Reshaping an antibody against a SpoVG family protein

A lysine on one of the target's helices sits amid a cluster of light-chain side chains, while the heavy chain meets a nearby loop and the end of that helix. The target is a SpoVG family protein from an unclassified Candidatus Peregrinibacteria bacterium, and the binder is an antibody Fv. All structures and binding outcomes here are computed, not measured.

Target: MTDFQISDVRIIPVHPNGGLVAFASCIINRKLYLSSIAIHKKLDGSGLRLTYPTKKGSGKDFTIFHPLEPSLSKTMEEAVFAEYQRLYD

Starting design: VH: EVQLQQSGAELVRAGSSVKMSCKASGYTSTNYVMNWVKQRPGQGLEWIGYIVSETGITKYNEKFKGKTTLTVDKSSSTAYMQLRSLTSEDSAVYFCARRLYATSPGILKYWGQGTTLTVSS VL: DIQMTQTTSSLSASLGDRVTISCRASQDIEIDLNWYQQKPDGTVSLLIYYADRLHSGVPSRFSGSGSGTDYSLTISNLEQEDIATYFCQQGDTPPFTFGGGTKLEIK

Predicted starting complex, target first:
Amino acid sequence: MTDFQISDVRIIPVHPNGGLVAFASCIINRKLYLSSIAIHKKLDGSGLRLTYPTKKGSGKDFTIFHPLEPSLSKTMEEAVFAEYQRLYD
Amino acid sequence: EVQLQQSGAELVRAGSSVKMSCKASGYTSTNYVMNWVKQRPGQGLEWIGYIVSETGITKYNEKFKGKTTLTVDKSSSTAYMQLRSLTSEDSAVYFCARRLYATSPGILKYWGQGTTLTVSS
Amino acid sequence: DIQMTQTTSSLSASLGDRVTISCRASQDIEIDLNWYQQKPDGTVSLLIYYADRLHSGVPSRFSGSGSGTDYSLTISNLEQEDIATYFCQQGDTPPFTFGGGTKLEIK
């Protein structure tokens, strides 16, 4: 089964700096906790986007984690943005 | 919950301009993206562009850039579309459609009833 | 621009039938595919977003599927109120283009 269930979304707002407005955490399928997901306002104001935590390597940034499938990416965005909007819109 | 009320049908001469409106009511988020869509009889739906209510920033389909101006009046929750240099090709039904700020800009959740524009020679 | 193709412009089916409407994108749109219903009176409403997610209030006899470039809308147990034209639309990259539409008639 490839359904993804996102729960326990928590939003930690920050003082806006550029597009960054908050960090999020959530639980996938009640088994995997993810945190440090950054929430950005798009430059044109048309909505939000997520970025996933990175670490610096030699000359490049590498993600610590990120969704591999569009379905998971959209599911995480939908859940996180709904909670952000509920709290701060 | 959100309802979009568009202005009434228009009959205008070729070469002139027209400005139509789309007013939101119900739940009134102040930050939304209003899209506009054209439908000619026998042709499908064409995306015209959107305007971000909070910033006034617009995105246009290149086909409509010289034809169309999108504006918004935040105090009245009304979005406007102006069409200039009208020809028979502009005769169509025009829809406004919107989504809430935080969702994908391409998903059109709420639709107005449409405004019929007829351009006469 | 991403072209959206619905090769079937009209369909005729009987009440209770199962109907499938196809939609193809000219490039990968990563499931950012929406379906809209336009009733004969001109009213347009969202049915499905992100390929397979049912919009609030839409009957469960509607379902969507697909990924990449190939998508479909399925209507099970066709009802009289399902007489409409169905449009797919990609939400991935502006301009947010629509398919040509598929008109559904009940015989």

Binder residues are marked heavy or light and numbered sequentially along each chain; unmarked residues, such as that lysine, Lys74, are the target's. Each variant is built on and compared with the reference, the best design so far. Its mutations carry forward only if it becomes the new reference.

Do heavy N31Q, heavy L100V and light D32E make the binder stickier? Heavy Asn31 grazes Asp89, heavy Leu100 rests against Gln85, and light Asp32 forms a salt bridge with Lys74. No, it is predicted to be about equally sticky, and the reference stays. Heavy Gln31 brushes Lys41 and heavy Val100 only skims Gln85. Light Glu32 keeps the salt bridge, suggesting that either acid can serve Lys74.

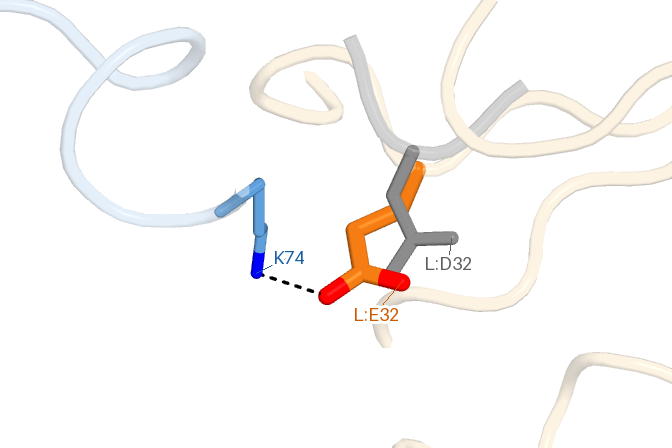
Light D32E beside Lys74, with the old side chain gray, the new one orange and target residues blue. Throughout, dashed lines are the polar contacts of just the one model drawn; the discussion ignores those that don't recur across predictions.

Is there any binding benefit from heavy I57N with light I31L? Heavy Ile57 lies against Asp44, and light Ile31 against Pro70, Ser71 and Lys74. None: the pair is a predicted liability. Heavy Asn57 adds a hydrogen bond to the Asp44 backbone and light Leu31 keeps the same neighbours, so the contacts do not explain the decline.

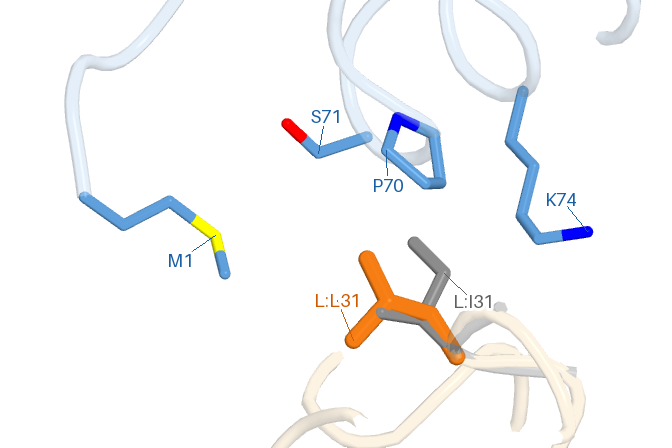
Light I31L with Pro70, Ser71 and Lys74.

Is the variant with light I31L and R53F predicted to be the better binder? Light Ile31 covers Pro70, Ser71 and Lys74. Light Arg53 leans on Lys74, hydrogen-bonds to Thr75 and the Ser71 backbone, and forms a salt bridge with Glu78. No, it is predicted far worse, with no reliable placement on the target. Phenylalanine cannot supply arginine's charge or hydrogen bonds, a plausible cause, although the leucine may contribute.

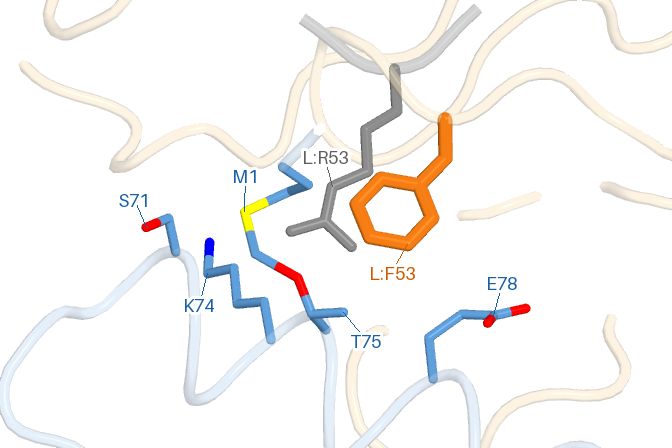
Light R53F with Ser71, Lys74, Thr75 and Glu78.

Do heavy Y27K, heavy T55K and light R53H make a stickier antibody? Heavy Tyr27 grazes Asp89, heavy Thr55 has no stable contact, and light Arg53 spans Ser71 to Glu78. No, it is predicted to be less sticky. Heavy Lys27 finds no steady partner and heavy Lys55 just brushes Leu43. Light His53, shorter and mostly uncharged, hardly reaches Thr75 and Glu78, a loss that may outweigh a new salt bridge between heavy Glu54 and Lys41.

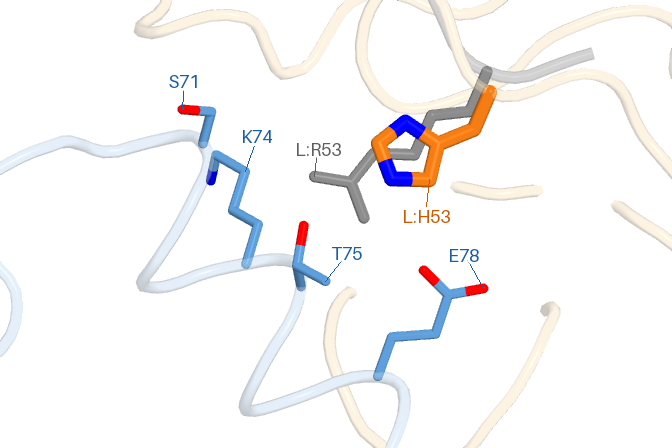
Light R53H with Ser71, Lys74, Thr75 and Glu78.

Does binding benefit from heavy Y101W with light Y49A? Heavy Tyr101 lies along Ser46, Gly47 and Leu48 and hydrogen-bonds to the Gly47 backbone. Light Tyr49, a framework residue, rests on Glu78 and hydrogen-bonds to it. No, the combination is a predicted liability. Heavy Trp101 still covers Gly47 and Leu48 and now bonds to the Gly45 backbone. Light Ala49 loses Glu78 altogether, making it the likelier source of the cost.

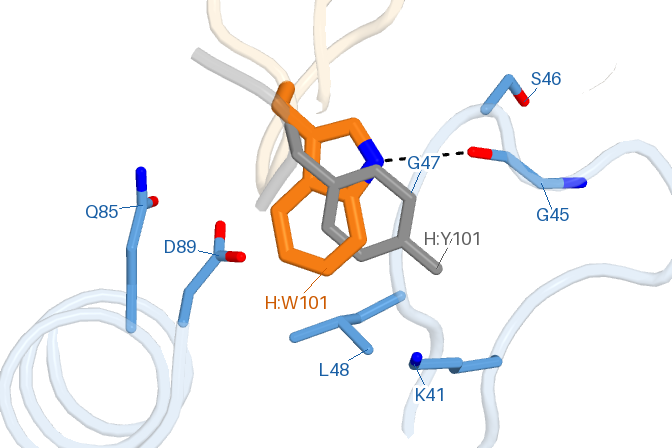
Heavy Y101W with Gly45, Ser46, Gly47 and Leu48.

Is a variant carrying heavy T55W and T103K predicted to bind better? Heavy Thr55 has no lasting contact, and heavy Thr103 only skims Ser46. No, it is predicted far worse, and no dependable complex emerges. The old contacts offer little explanation, though either larger side chain might crowd the interface.

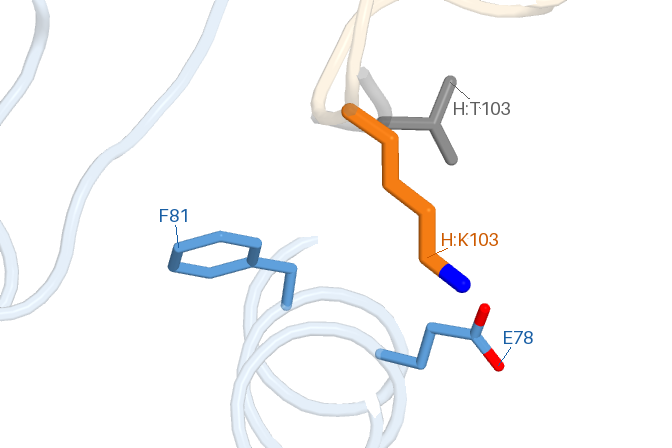
Heavy T103K with Glu78 and Phe81.

Is the binder stickier with heavy S29F, heavy Y101D and light Y50A? Heavy Ser29 hydrogen-bonds to Asp89, heavy Tyr101 lines Ser46 through Leu48, and light Tyr50 lies against Lys74. No, it is predicted to be much less sticky, and its position is uncertain. Removing an aromatic ring from each chain probably costs packing, but the three effects cannot be separated.

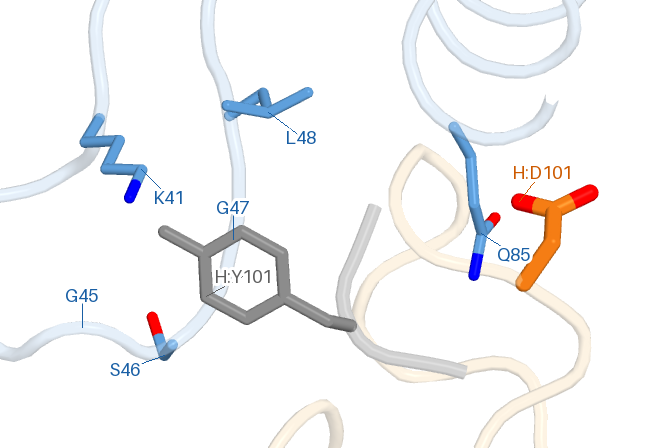
Heavy Y101D, laid onto the reference pose, with Ser46, Gly47 and Leu48.

Do heavy I57N, L100N and Y101W bring any binding benefit? Heavy Ile57 touches Asp44, heavy Leu100 touches Gln85, and heavy Tyr101 runs along Ser46 through Leu48. Yes, a predicted benefit, and this becomes the reference. Heavy Asn57 and heavy Thr55 hydrogen-bond to the Asp44 backbone, and heavy Asn100 to Gln85. Heavy Trp101 spreads across Lys41, Gly47, Leu48 and Tyr84, with a main-chain bond to Gly47.

Amides on polar partners and a broader ring plausibly fit better, though no mutation earns the credit alone. The earlier declines involving heavy I57N and Y101W may therefore stem from their light-chain companions.

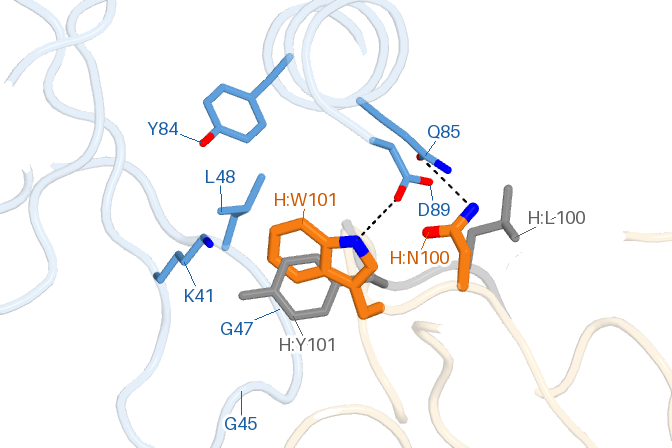
Heavy Y101W and L100N with Lys41, Gly47, Leu48, Tyr84 and Gln85.

Do heavy Y50I and light R53W give the better predicted binder? Heavy Tyr50 hydrogen-bonds to Asp44 and rests on Ser46, while light Arg53 bonds to Ser71, Thr75 and Glu78. No, the prediction is far worse, without a trustworthy binding arrangement. Both replacements are largely hydrophobic and probably leave polar target groups unpartnered.

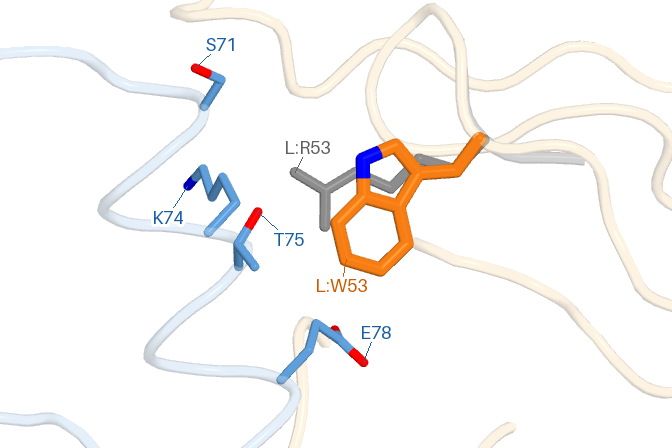
Light R53W with Ser71, Lys74, Thr75 and Glu78.

Do heavy N31R, T55N and P105S add stickiness? In the reference, heavy Asn31 has no steady partner, heavy Thr55 bonds to the Asp44 backbone, and heavy Pro105 grazes Lys42. Yes, the variant is predicted stickier and becomes the reference. Heavy Asn55 keeps the backbone bond, heavy Ser105 makes no stable contact, and heavy Arg31 sits near the like charge of Lys41, none of which explains the gain. It may be indirect: heavy Tyr50 gains a hydrogen bond to Ser46, and heavy Trp101 trades Lys41 and Gly47 for Gln85 and Asp89.

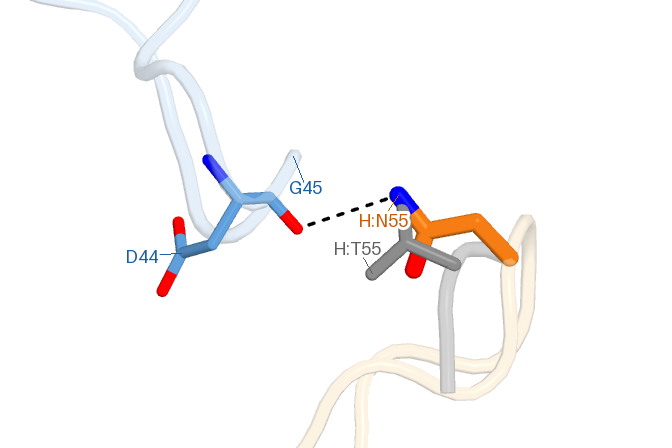
Heavy T55N with Asp44 and Gly45.

Any binding benefit from heavy T103S with light R53L? Heavy Thr103 lightly touches Ser46, Gly47, Leu48 and Phe81, and light Arg53 holds Ser71, Thr75 and Glu78. None, as the pair is a predicted liability. Heavy Ser103 takes over a main-chain bond to Leu48 from heavy Ala102, and heavy Trp101 slips back toward Lys41 and Gly47. Light Leu53 makes no steady contact, again suggesting that this polar patch needs arginine's reach and charge.

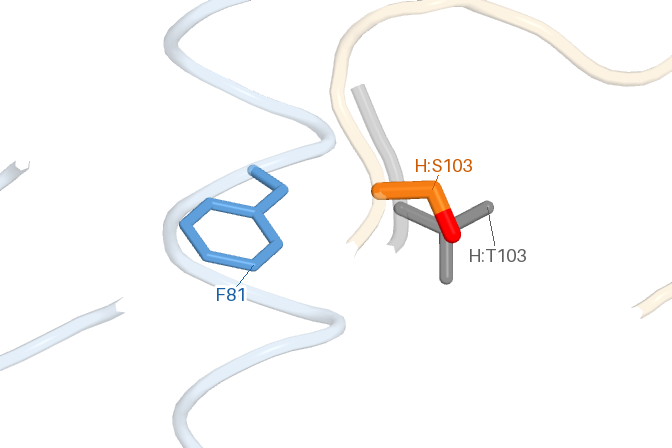
Heavy T103S beside Phe81.

Is the heavy N57D and S104N variant predicted to be the better binder? Heavy Asn57 lies against Asp44 and bonds to its backbone, while heavy Ser104 skims Lys42, Leu48 and Glu77. No, it is predicted worse. Heavy Asn104 gains a hydrogen bond to Lys42, but both heavy Asp57 and heavy Asn55 lose their bonds to Asp44. Aspartate's side chain cannot donate a hydrogen bond, and its charge probably repels Asp44.

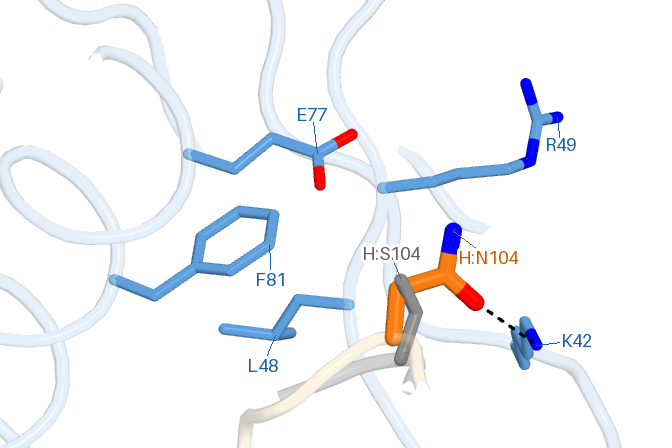
Heavy S104N with Lys42, Leu48 and Glu77.

Do heavy R99M, heavy A102N and light Y49L make the Fv stickier? Heavy Arg99 bonds to the Ser46 backbone, heavy Ala102 nestles against Leu48 with a main-chain bond, and light Tyr49 engages Glu78. No, it is predicted to be far less sticky and cannot be placed reliably. Leucine lacks the hydroxyl that serves Glu78, and asparagine may be too large for alanine's spot, but the blame cannot be assigned.

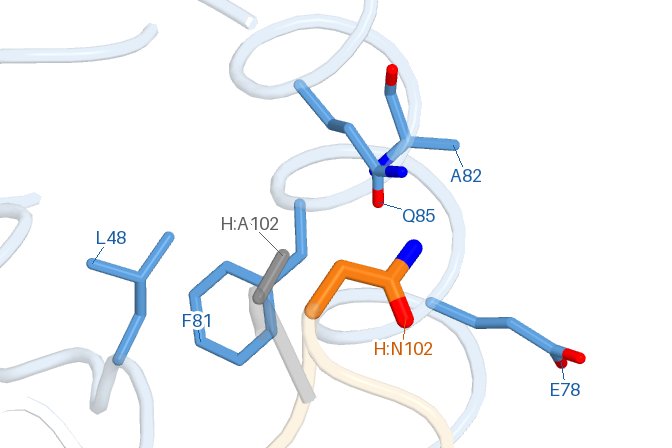
Heavy A102N, laid onto the reference pose, with Leu48, Phe81 and Gln85.

Is there a binding benefit in heavy R99E with light I31N and Y49F? Heavy Arg99 bonds to Ser46, light Ile31 covers Pro70, Ser71 and Lys74, and light Tyr49 bonds to Glu78. No, they are a large predicted liability, leaving no credible model of the complex. Placing an acid near the Asp44 loop, weakening a hydrophobic contact and removing a hydroxyl could each contribute.

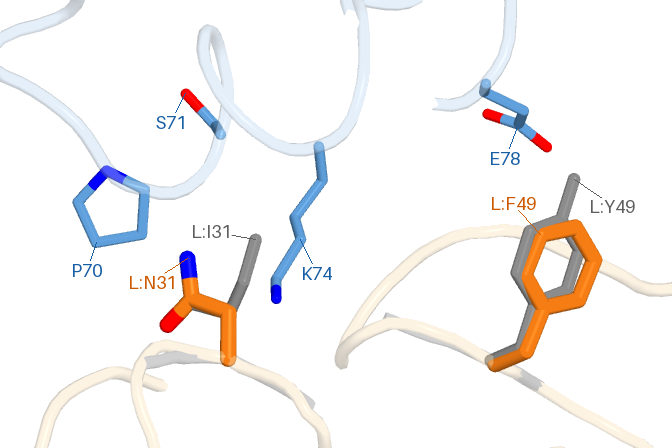
Light I31N and Y49F, laid onto the reference pose, with Pro70, Ser71, Lys74 and Glu78.

Is a variant with heavy Y50R, light Y49W and light Y50K predicted to bind better? Heavy Tyr50 hydrogen-bonds to Asp44 and Ser46, light Tyr49 to Glu78, and light Tyr50 rests on Lys74. No, it is predicted far worse. Salt bridges form from heavy Arg50 to Asp44 and heavy Arg31 to Asp89, but apparently cannot offset the losses. Hydrogen bonds to Ser46, Glu78 and the Asp44 backbone disappear, and light Lys50 puts a positive charge against Lys74.

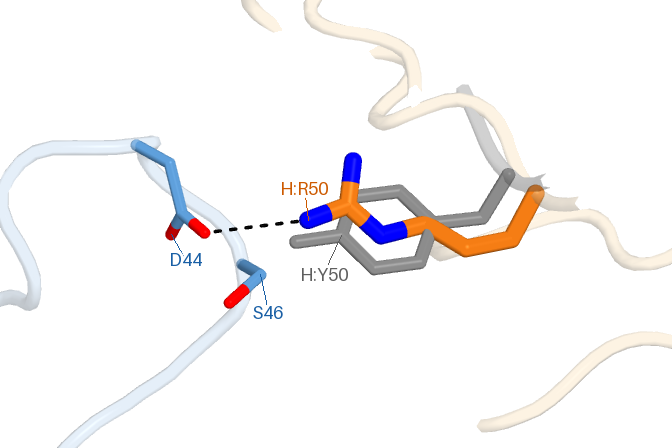
Heavy Y50R with Asp44 and Ser46.

Do heavy W101F and light R53L make the binder stickier? Heavy Trp101 contacts Leu48, Tyr84, Gln85 and Asp89, hydrogen-bonding to the last, and light Arg53 ties together Ser71, Thr75 and Glu78. No, it is predicted much less sticky, with no settled placement. Light R53L did less damage alongside heavy T103S, hinting that tryptophan's size or ring NH matters too.

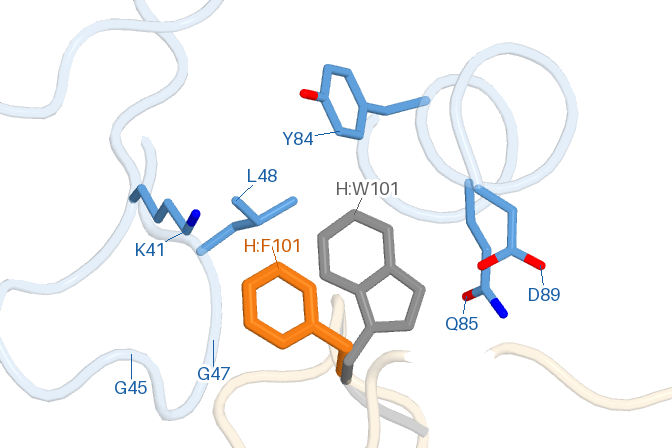
Heavy W101F with Leu48, Tyr84, Gln85 and Asp89.

Any binding benefit from heavy S29K with R99H? Heavy Ser29 hydrogen-bonds to Asp89, and heavy Arg99 to the Ser46 backbone. Yes, a predicted benefit, and this becomes the reference. Heavy Lys29 lies against the oppositely charged Asp89, while heavy His99 only grazes Ser46, so the arginine's bond appears dispensable. The Leu48 main-chain bond passes from heavy Ala102 to heavy Thr103, and heavy Ser104 gains hydrogen bonds with Lys42 and Glu77. This resettling of CDR-H3 may underlie the gain, though neither mutation is isolated.

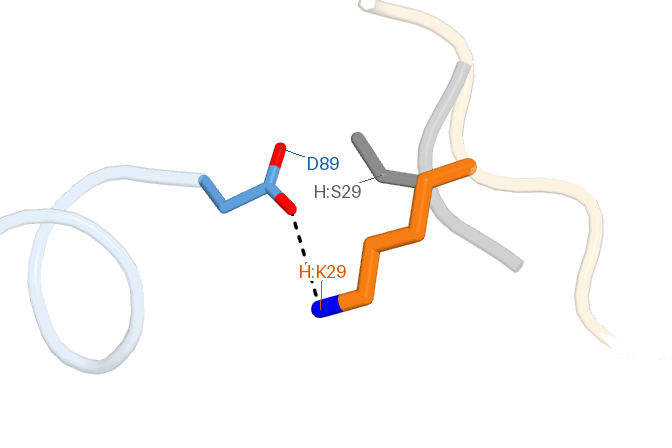
Heavy S29K beside Asp89.

That variant is the best overall and is predicted to bind far better than the start, with a confidently modelled interface. It carries heavy S29K, N31R, T55N, I57N, R99H, L100N, Y101W and P105S, with the light chain unchanged.

Final design: VH: EVQLQQSGAELVRAGSSVKMSCKASGYTKTRYVMNWVKQRPGQGLEWIGYIVSENGNTKYNEKFKGKTTLTVDKSSSTAYMQLRSLTSEDSAVYFCARHNWATSSGILKYWGQGTTLTVSS VL: DIQMTQTTSSLSASLGDRVTISCRASQDIEIDLNWYQQKPDGTVSLLIYYADRLHSGVPSRFSGSGSGTDYSLTISNLEQEDIATYFCQQGDTPPFTFGGGTKLEIK

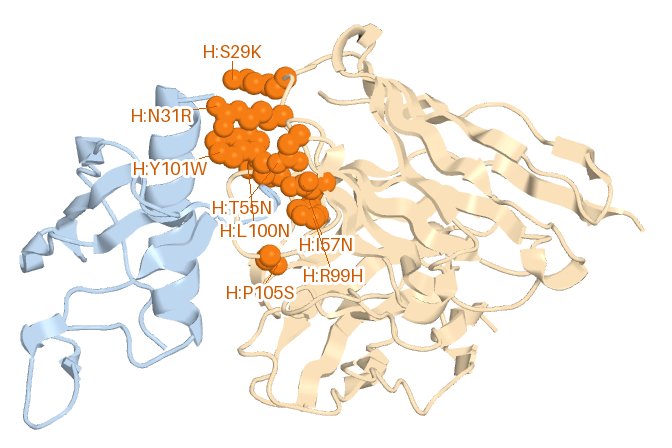
The final complex, with the target pale blue, the binder pale orange and side chains that differ from the start as orange spheres.

Along the target helix, the predictions favor light Arg53 for Ser71, Thr75 and Glu78, light Tyr49 for Glu78, and light Ile31 beside Pro70. Lys74 is served by the ring of light Tyr50 and an acid at light 32. At the Asp44 loop, they favor neutral hydrogen-bond donors: heavy Tyr50, Asn55 and Asn57. Toward the helix end, they favor heavy Trp101 across Leu48 and Tyr84, heavy Asn100 at Gln85 and heavy Lys29 by Asp89, with small residues at heavy 102 to 104.

Because mutations always came in groups, each preference is an inference. The predictions argue against replacing light Arg53 or the interface tyrosines at light 49, light 50 and heavy 50, shrinking the ring at heavy 101, or setting an acid against Asp44. They also caution against trading established hydrogen bonds and packing for a new salt bridge.